# Refining a nanobody against a Hymenobacter DUF2314 protein

The target is a DUF2314 domain-containing protein from Hymenobacter, possibly a single domain of it. The binder is a nanobody (VHH). Every structure and binding effect described here is computed, not measured.

Target sequence: MYSIESNDPEMTLAIKRGKASFSQFLSAMQQQDSANSNFAVKVHYDDGEQVEHIWLSNLTVENSQLYGVVDNVPEFTKQVKEGQKVKVDTSLVTDWNYTRGKKLIGGYTIKLLRERMTPAERTEFDESTGWEIE

Starting nanobody: QVQLQESGGGLVQAGGSLRLSCAASGNTSRIYEMGWYRQAPGKEREFVAGILLTSTRYADSVKGRFTISRDNAKNTVYLQMNSLKPEDTAVYYCAALNVFTGNEYWGQGTQVTVSS

In silico complex, binder last:
Amino acid sequence: MYSIESNDPEMTLAIKRGKASFSQFLSAMQQQDSANSNFAVKVHYDDGEQVEHIWLSNLTVENSQLYGVVDNVPEFTKQVKEGQKVKVDTSLVTDWNYTRGKKLIGGYTIKLLRERMTPAERTEFDESTGWEIE
Amino acid sequence: QVQLQESGGGLVQAGGSLRLSCAASGNTSRIYEMGWYRQAPGKEREFVAGILLTSTRYADSVKGRFTISRDNAKNTVYLQMNSLKPEDTAVYYCAALNVFTGNEYWGQGTQVTVSS
Repeated sequence: MYSIESNDPEMTLAIKRGKASFSQFLSAMQQQDSANSNFAVKVHYDDGEQVEHIWLSNLTVENSQLYGVVDNVPEFTKQVKEGQKVKVDTSLVTDWNYTRGKKLIGGYTIKLLRERMTPAERTEFDESTGWEIE
Repeated sequence: QVQLQESGGGLVQAGGSLRLSCAASGNTSRIYEMGWYRQAPGKEREFVAGILLTSTRYADSVKGRFTISRDNAKNTVYLQMNSLKPEDTAVYYCAALNVFTGNEYWGQGTQVTVSS
């Protein structure tokens, strides 16, 4: 098992890939193709002492602004609560994903952490999530 | 909020055994990788053992001597340490990684001292 440490160039690259490809995510969401579902973005919250990453789901566009619902329980930040609808500051997005059937699209930071698993762990992870990951 | 509390540390003679416990509290609705790390004085923190779902892995230095296990009903992870050596002396930390967010959570540590 690998711990993520302060100098993690692979994670930095995964975040950069997510940021650089965010227009792909938005286009897929706007197409409203019924084969695509489970659209989510990961944002970071920084309170000056700690950075915490939060997934937002149930994304909507209202008045040309992106909104999402906090989809994991915040452990440190007081800025948001689980289930809260928030405006997405796109400059804070560090990853995104959606599924097409079982296939996970995007999820660069998830895929990186999965690649650090053993083959047995990856098999259990894929079975537990139901995702096909290439 | 995930909080981790280690217990079971102490002083033991070489060749002896200890069992560390790590109780996790808070919302753990996501898959978490749980593990043990240790830090000896003047050294960097190092991986000891980890468990994800049912899969386990170990640092080479502890294989065959240490066993990690999980009791999901108690939300607790254990490290059984057998055949202890003076070089196992360290502060042992329980850790959790949320594999979806990448957020890491650490306990306060428990001291293990192995005397010769």

Numbering runs sequentially along each chain, not by an antibody scheme. Residues belong to the nanobody unless marked as the target's.

In the starting pose, CDR3 lies across the target's strands and helices. Phe100 rests against target Phe125, Thr129 and Trp131, while the loop hydrogen-bonds to target Lys42, His53 and Trp55. CDR2 meets target Glu121 and Glu124, and Tyr105 sits beside target Glu75 and Phe76. Each mutant is built on and compared with the baseline, the best design so far.

## 1. R30E/N98F

Arg30 in CDR1 forms a salt bridge with target Asp71, and Asn98 in CDR3 grazes target Leu113. Predicted affinity is lower, so the baseline stays. The pose shifts, Glu30 finds no lasting partner, and Phe98 makes only glancing contact. Reversing the charge opposite an aspartate may be the cost.

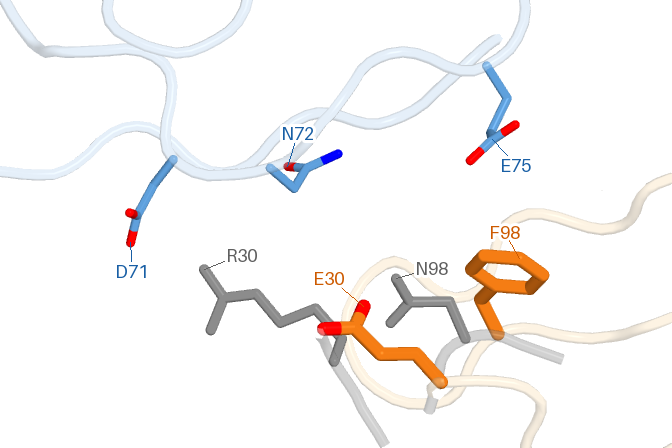
R30E and N98F are shown with target Asp71, Asn72 and Glu75, with old side chains gray, new ones orange and target residues blue. Throughout, dashed lines are the polar contacts of just the one model drawn; the text goes by what most predictions agree on, which may be fewer bonds.

## 2. L53V/S55G

In CDR2, Leu53 touches target Glu124, while Ser55 hydrogen-bonds to it and leans on target Glu121. The prediction is essentially level, and the baseline remains. In a shifted pose, both new residues bond to target Glu121 through their backbones, perhaps trading one acidic anchor for another.

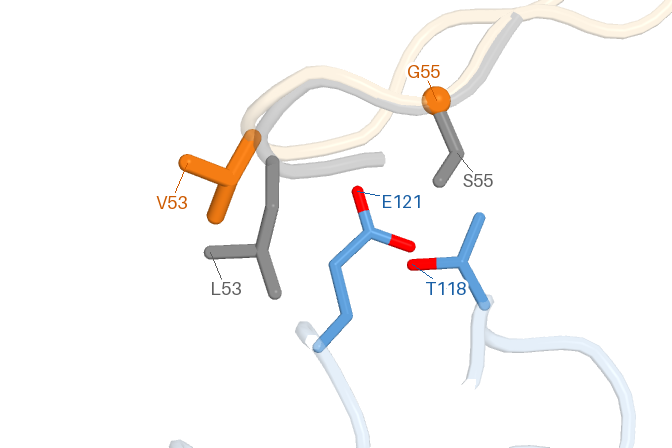
L53V and S55G appear with target Thr118 and Glu121, the old binder laid onto the new pose.

## 3. T28I/L52Y

Thr28 in CDR1 has no stable target contact, and Leu52 in CDR2 lies against target Met117 and Glu121. This mutant comes out ahead in the prediction and becomes the baseline. Ile28 stays uninvolved, while Tyr52 also reaches target Phe125. That aromatic contact may help in this pose, though neither edit is tested alone.

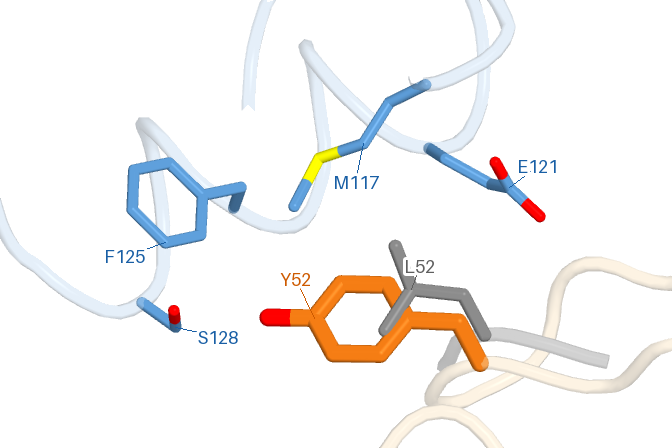
L52Y is shown with target Met117, Glu121, Phe125 and Ser128.

## 4. R30S/G102T

Arg30 no longer has a steady partner in this baseline, and Gly102 in CDR3 only brushes target Leu113. The pair is predicted to strengthen binding, and both edits are kept. Ser30 remains free, but Thr102 hydrogen-bonds to target Glu5 and Lys42 and touches target Met11. Threonine's hydroxyl and methyl plausibly suit this mixed polar and greasy site. The pose also shifts, bringing framework Tyr37 and Arg45 onto target Tyr2.

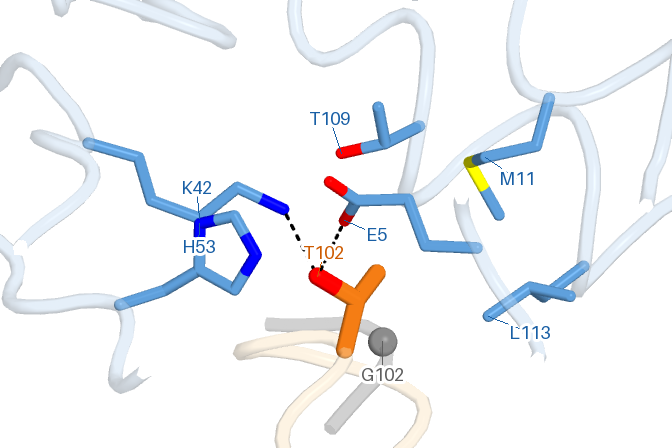
G102T is shown with target Glu5, Met11, Lys42, His53 and neighbors.

## 5. E33Q/Y105N

Glu33 in CDR1 makes marginal contact with target Arg116. Tyr105 in CDR3 hydrogen-bonds to target Glu75 and presses against it and target Phe76. Predicted affinity is much lower, and the mutant is dropped. Asn105 keeps the hydrogen bond without the packing, and Gln33 holds nothing. Losing the ring may matter, as may losing a negative charge near arginine.

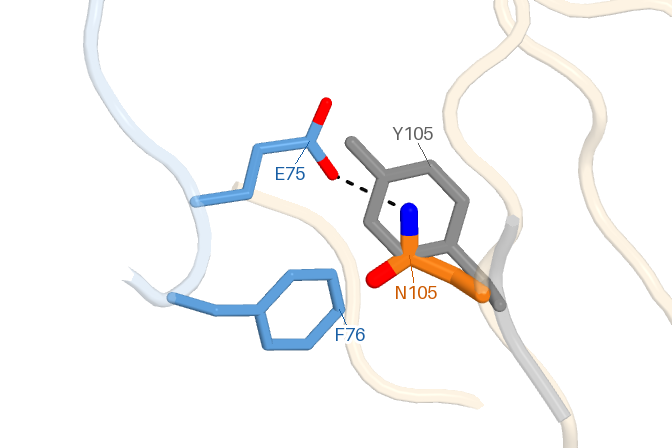
Y105N appears beside target Glu75 and Phe76.

## 6. T54W/Y105L

Thr54 in CDR2 hydrogen-bonds to target Glu121, and Tyr105 holds target Glu75 and Phe76. The mutant is far inferior by the score and is set aside. The pose moves, and bulky Trp54 engages target Glu124 instead. Leu105 keeps the packing but cannot make tyrosine's hydrogen bond, suggesting that this site wants both.

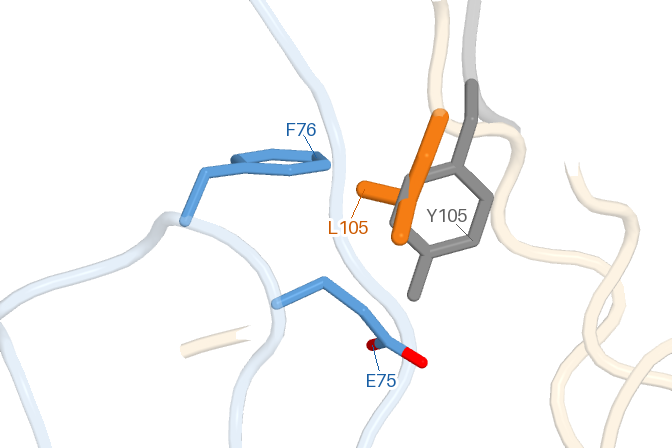
Y105L appears beside target Glu75 and Phe76.

## 7. S55T/T102I

Ser55 now bonds to the backbone of target Arg116 and touches target Met117. Thr102 bonds to target Glu5 and Lys42. These edits are predicted to weaken binding greatly, and neither is kept. Thr55 switches to target Glu121. Ile102 fits against target Glu5, Met11 and His53 but has no hydroxyl, probably leaving the nearby charges less well satisfied.

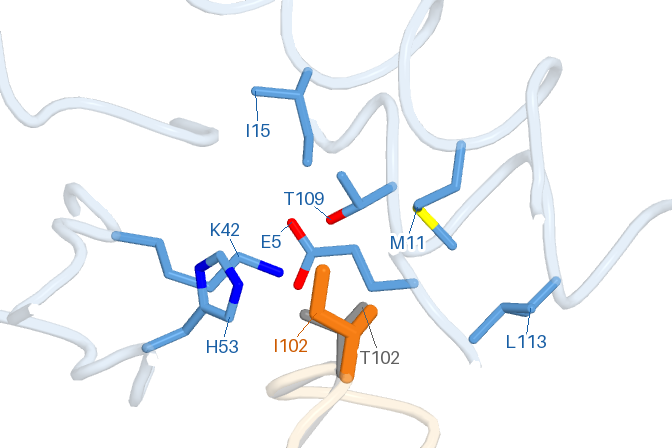
T102I is shown with target Glu5, Met11, Lys42, His53 and neighbors.

## 8. L53V/N98E

Leu53 rests on target Glu121, and Asn98 skims target Leu113. Predicted affinity is about unchanged, so the baseline stands. Val53 preserves the contact and adds a backbone hydrogen bond, while Glu98 remains peripheral. Both positions appear to tolerate these substitutions.

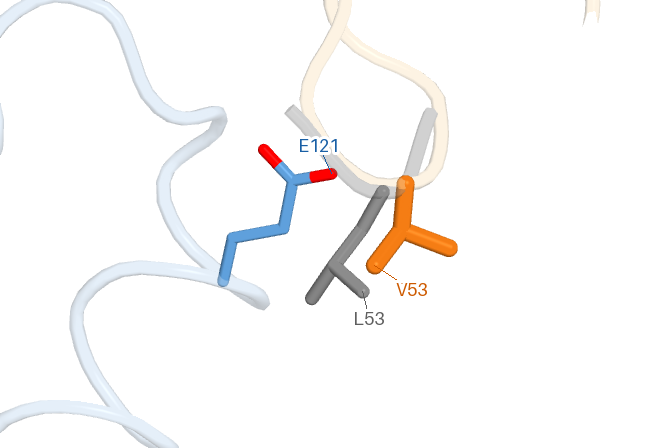
L53V is shown with target Glu121.

## 9. L53F/F100P

Leu53 contacts target Glu121. Phe100 nestles against target Phe125, Thr129 and Trp131 and makes a backbone hydrogen bond to target Trp55. The mutant falls far behind in the prediction and is discarded. Phe53 spreads onto target Arg116 and Met117, but Pro100 retains only the backbone bond. Vacating the aromatic patch likely outweighs any gain in CDR2.

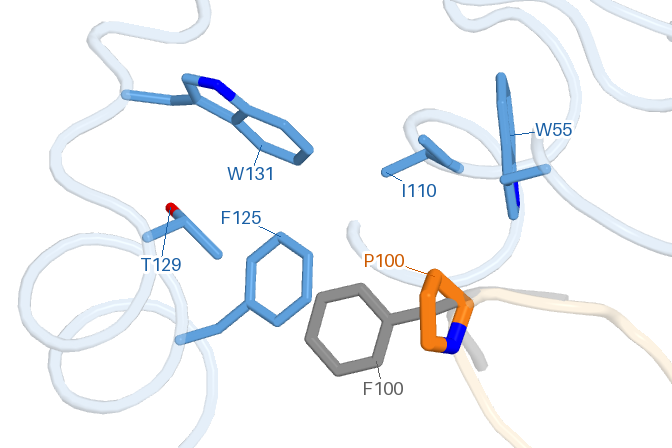
F100P is shown with target Trp55, Ile110, Phe125, Thr129 and Trp131.

## 10. S55K/R57Y

Ser55 contacts target Arg116 and Met117, and Arg57 in CDR2 lies against target Arg116 despite their like charges. Predicted affinity is far lower, leaving the baseline in place. Neither new residue finds a stable partner, and Tyr52 and Thr54 lose contacts too. Lysine may be unwelcome beside target Arg116, and any relief of repulsion at position 57 does not compensate.

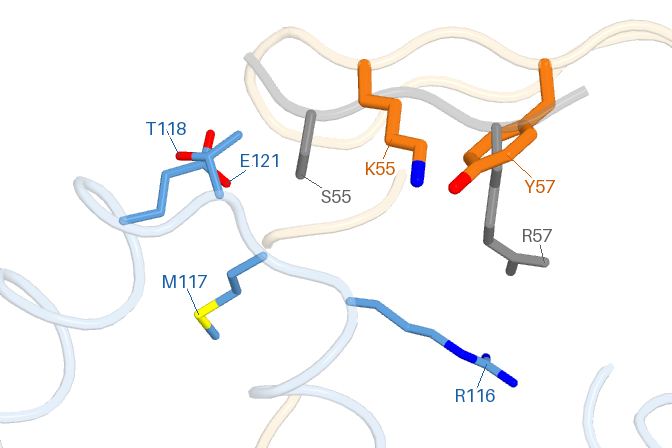
S55K and R57Y appear with target Arg116, Met117, Thr118 and Glu121.

## 11. F100W/Y105L

Phe100 occupies the target's aromatic patch, and Tyr105 engages target Glu75 and Phe76. By the score this mutant is much inferior, and it is not kept. Trp100 reproduces phenylalanine's contacts, whereas Leu105 touches only target Phe76. Every replacement of Tyr105 has accompanied a large predicted loss, which points to that edit without clearing the larger tryptophan.

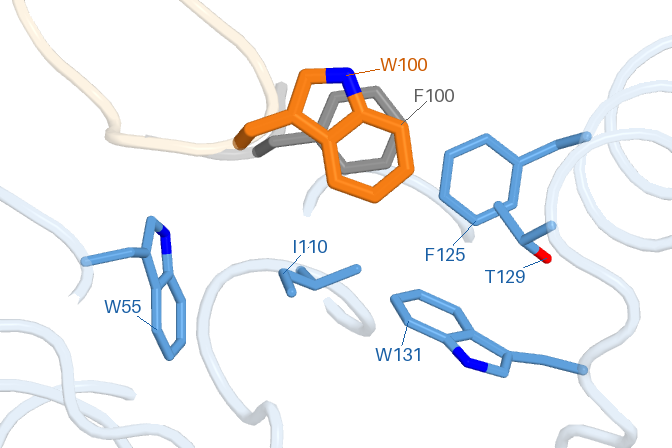
F100W is shown with target Trp55, Ile110, Phe125, Thr129 and Trp131.

## 12. R57D/L97P

Arg57 lies against target Arg116, and Leu97 in CDR3 against target Leu113. The mutant comes out far behind in the prediction and is dropped. It cannot be placed reliably, so there are no contacts to interpret. Aspartate could in principle complement arginine, but proline may distort the base of CDR3.

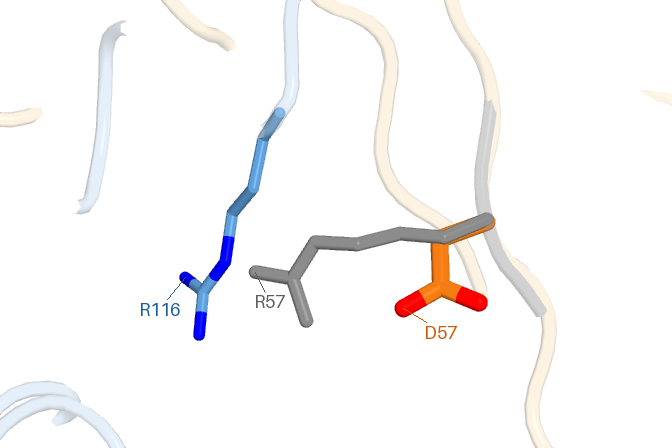
R57D appears with target Arg116, the mutant laid onto the earlier design's pose.

## 13. N98S/F100G

Asn98 lightly touches target Leu113, while Phe100 sits against target Phe125, Thr129 and Trp131. The edits are predicted to weaken binding sharply, and the baseline holds. No dependable pose emerges. Glycine removes the ring and loosens the loop, so the result fits an anchoring role for Phe100.

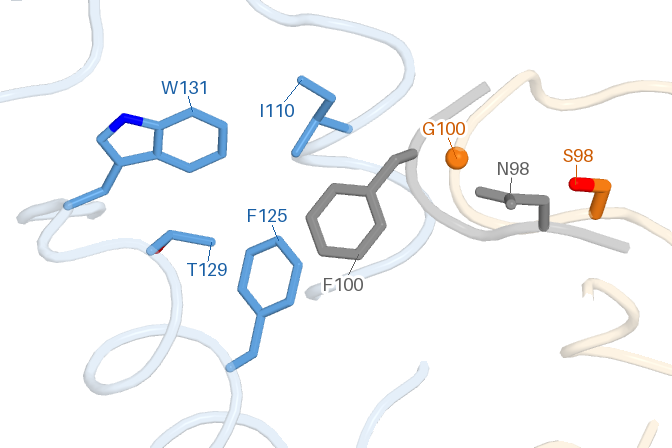
N98S and F100G appear with target Ile110, Phe125, Thr129 and Trp131.

## 14. Y52L/S55N

Tyr52 lies on target Met117 and Glu121. Ser55 bonds to the backbone of target Arg116 and touches target Met117. Predicted affinity is higher, making this the new baseline. The restored Leu52 contacts target Arg116 and Met117. Asn55 keeps the hydrogen bond and fits against target Arg116, Met117 and Thr118, while Glu33 gains a salt bridge to target Arg116. Closer fit around that arginine is a plausible reason, and tyrosine at 52 appears dispensable in this pose.

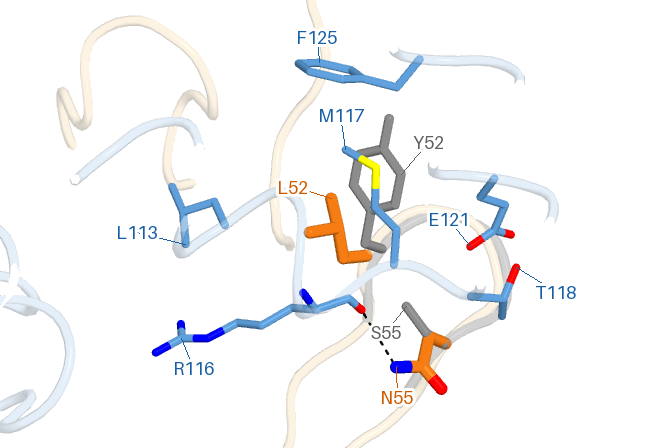
Y52L and S55N are shown with target Arg116, Met117, Thr118, Glu121 and neighbors.

## 15. V99M/E104M

In CDR3, Val99 sits against target Leu113 and Phe125. Glu104 touches target Ser3 and Ile4 and hydrogen-bonds to the backbone of target Ile4 and Glu5. The mutant is markedly inferior by the score and is set aside. Met99 touches more of the target, but Met104 loses the hydrogen bonds, and Tyr37 slips off the target's N-terminus. Glutamate probably suits the exposed backbone amides at the start of that helix.

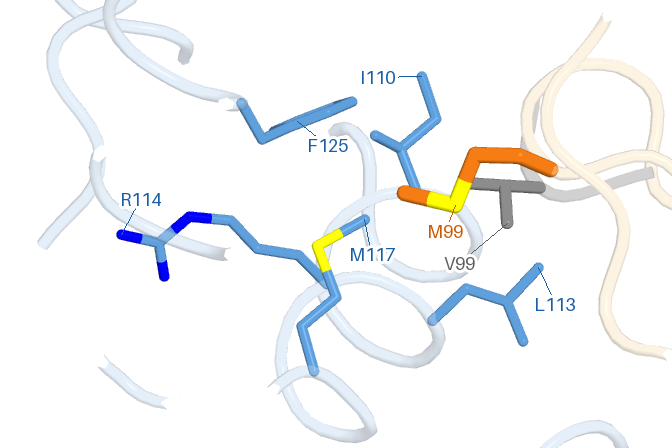
V99M is shown with target Ile110, Leu113, Arg114, Met117 and Phe125.

## 16. V99R/E104I

Val99 contacts target Leu113 and Phe125, and Glu104 holds the backbone of target Ile4 and Glu5. Predicted affinity is much lower, so the baseline is retained. The pose is too uncertain to read. Arginine would bring charge into a hydrophobic site, and isoleucine cannot make glutamate's hydrogen bonds, so either could be responsible.

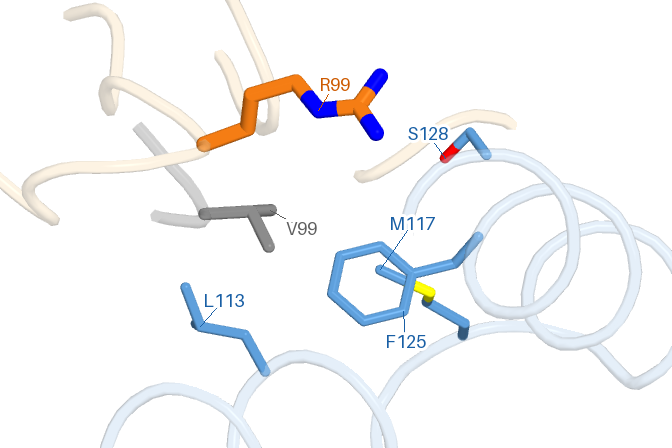
V99R is shown with target Leu113, Met117, Phe125 and Ser128.

## The resulting design

Mutant 14 is the best overall, carrying T28I/R30S/S55N/G102T relative to the start. Its predicted affinity is far higher than the starting design's, and its interface is modelled with confidence.

Final nanobody: QVQLQESGGGLVQAGGSLRLSCAASGNISSIYEMGWYRQAPGKEREFVAGILLTNTRYADSVKGRFTISRDNAKNTVYLQMNSLKPEDTAVYYCAALNVFTTNEYWGQGTQVTVSS

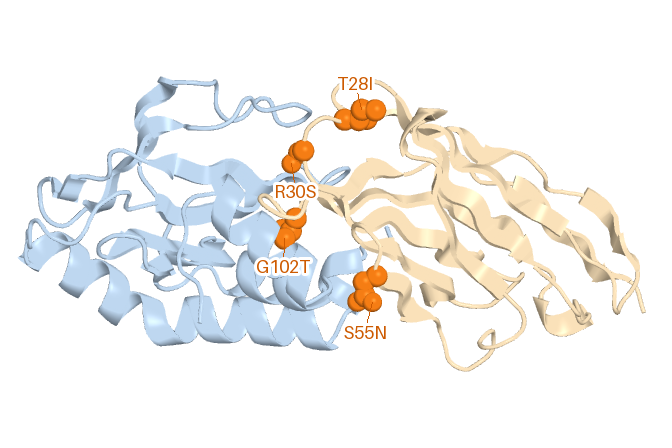
The whole final complex shows the target in pale blue, the binder in pale orange and side chains that differ from the start as orange spheres.

## What this target wants

Because the edits come in pairs, the preferences at individual positions are inferences. In CDR3, the predictions favor compact hydrophobic residues at 97 and 99 against target Leu113, and phenylalanine at 100 against target Phe125, Thr129 and Trp131. They also favor threonine at 102 near target Lys42 and Met11, glutamate at 104 against the N-terminal helix backbone, and tyrosine at 105 for both bonding and packing at target Glu75 and Phe76.

On the other side, they favor neutral polar residues in CDR2, with Thr54 bonding to target Glu121 and Asn55 to target Arg116, supported by Leu52 and the salt bridge from Glu33. Position 53 accepts leucine or valine, and 98 accepts asparagine or glutamate.

The predictions argue against removing the rings at 100 or 105, making 102 or 104 purely hydrophobic, putting proline at 97, or placing positive charge at 55 or 99. Extra contacts do not appear to repay the loss of a well-matched hydrogen bond or aromatic anchor.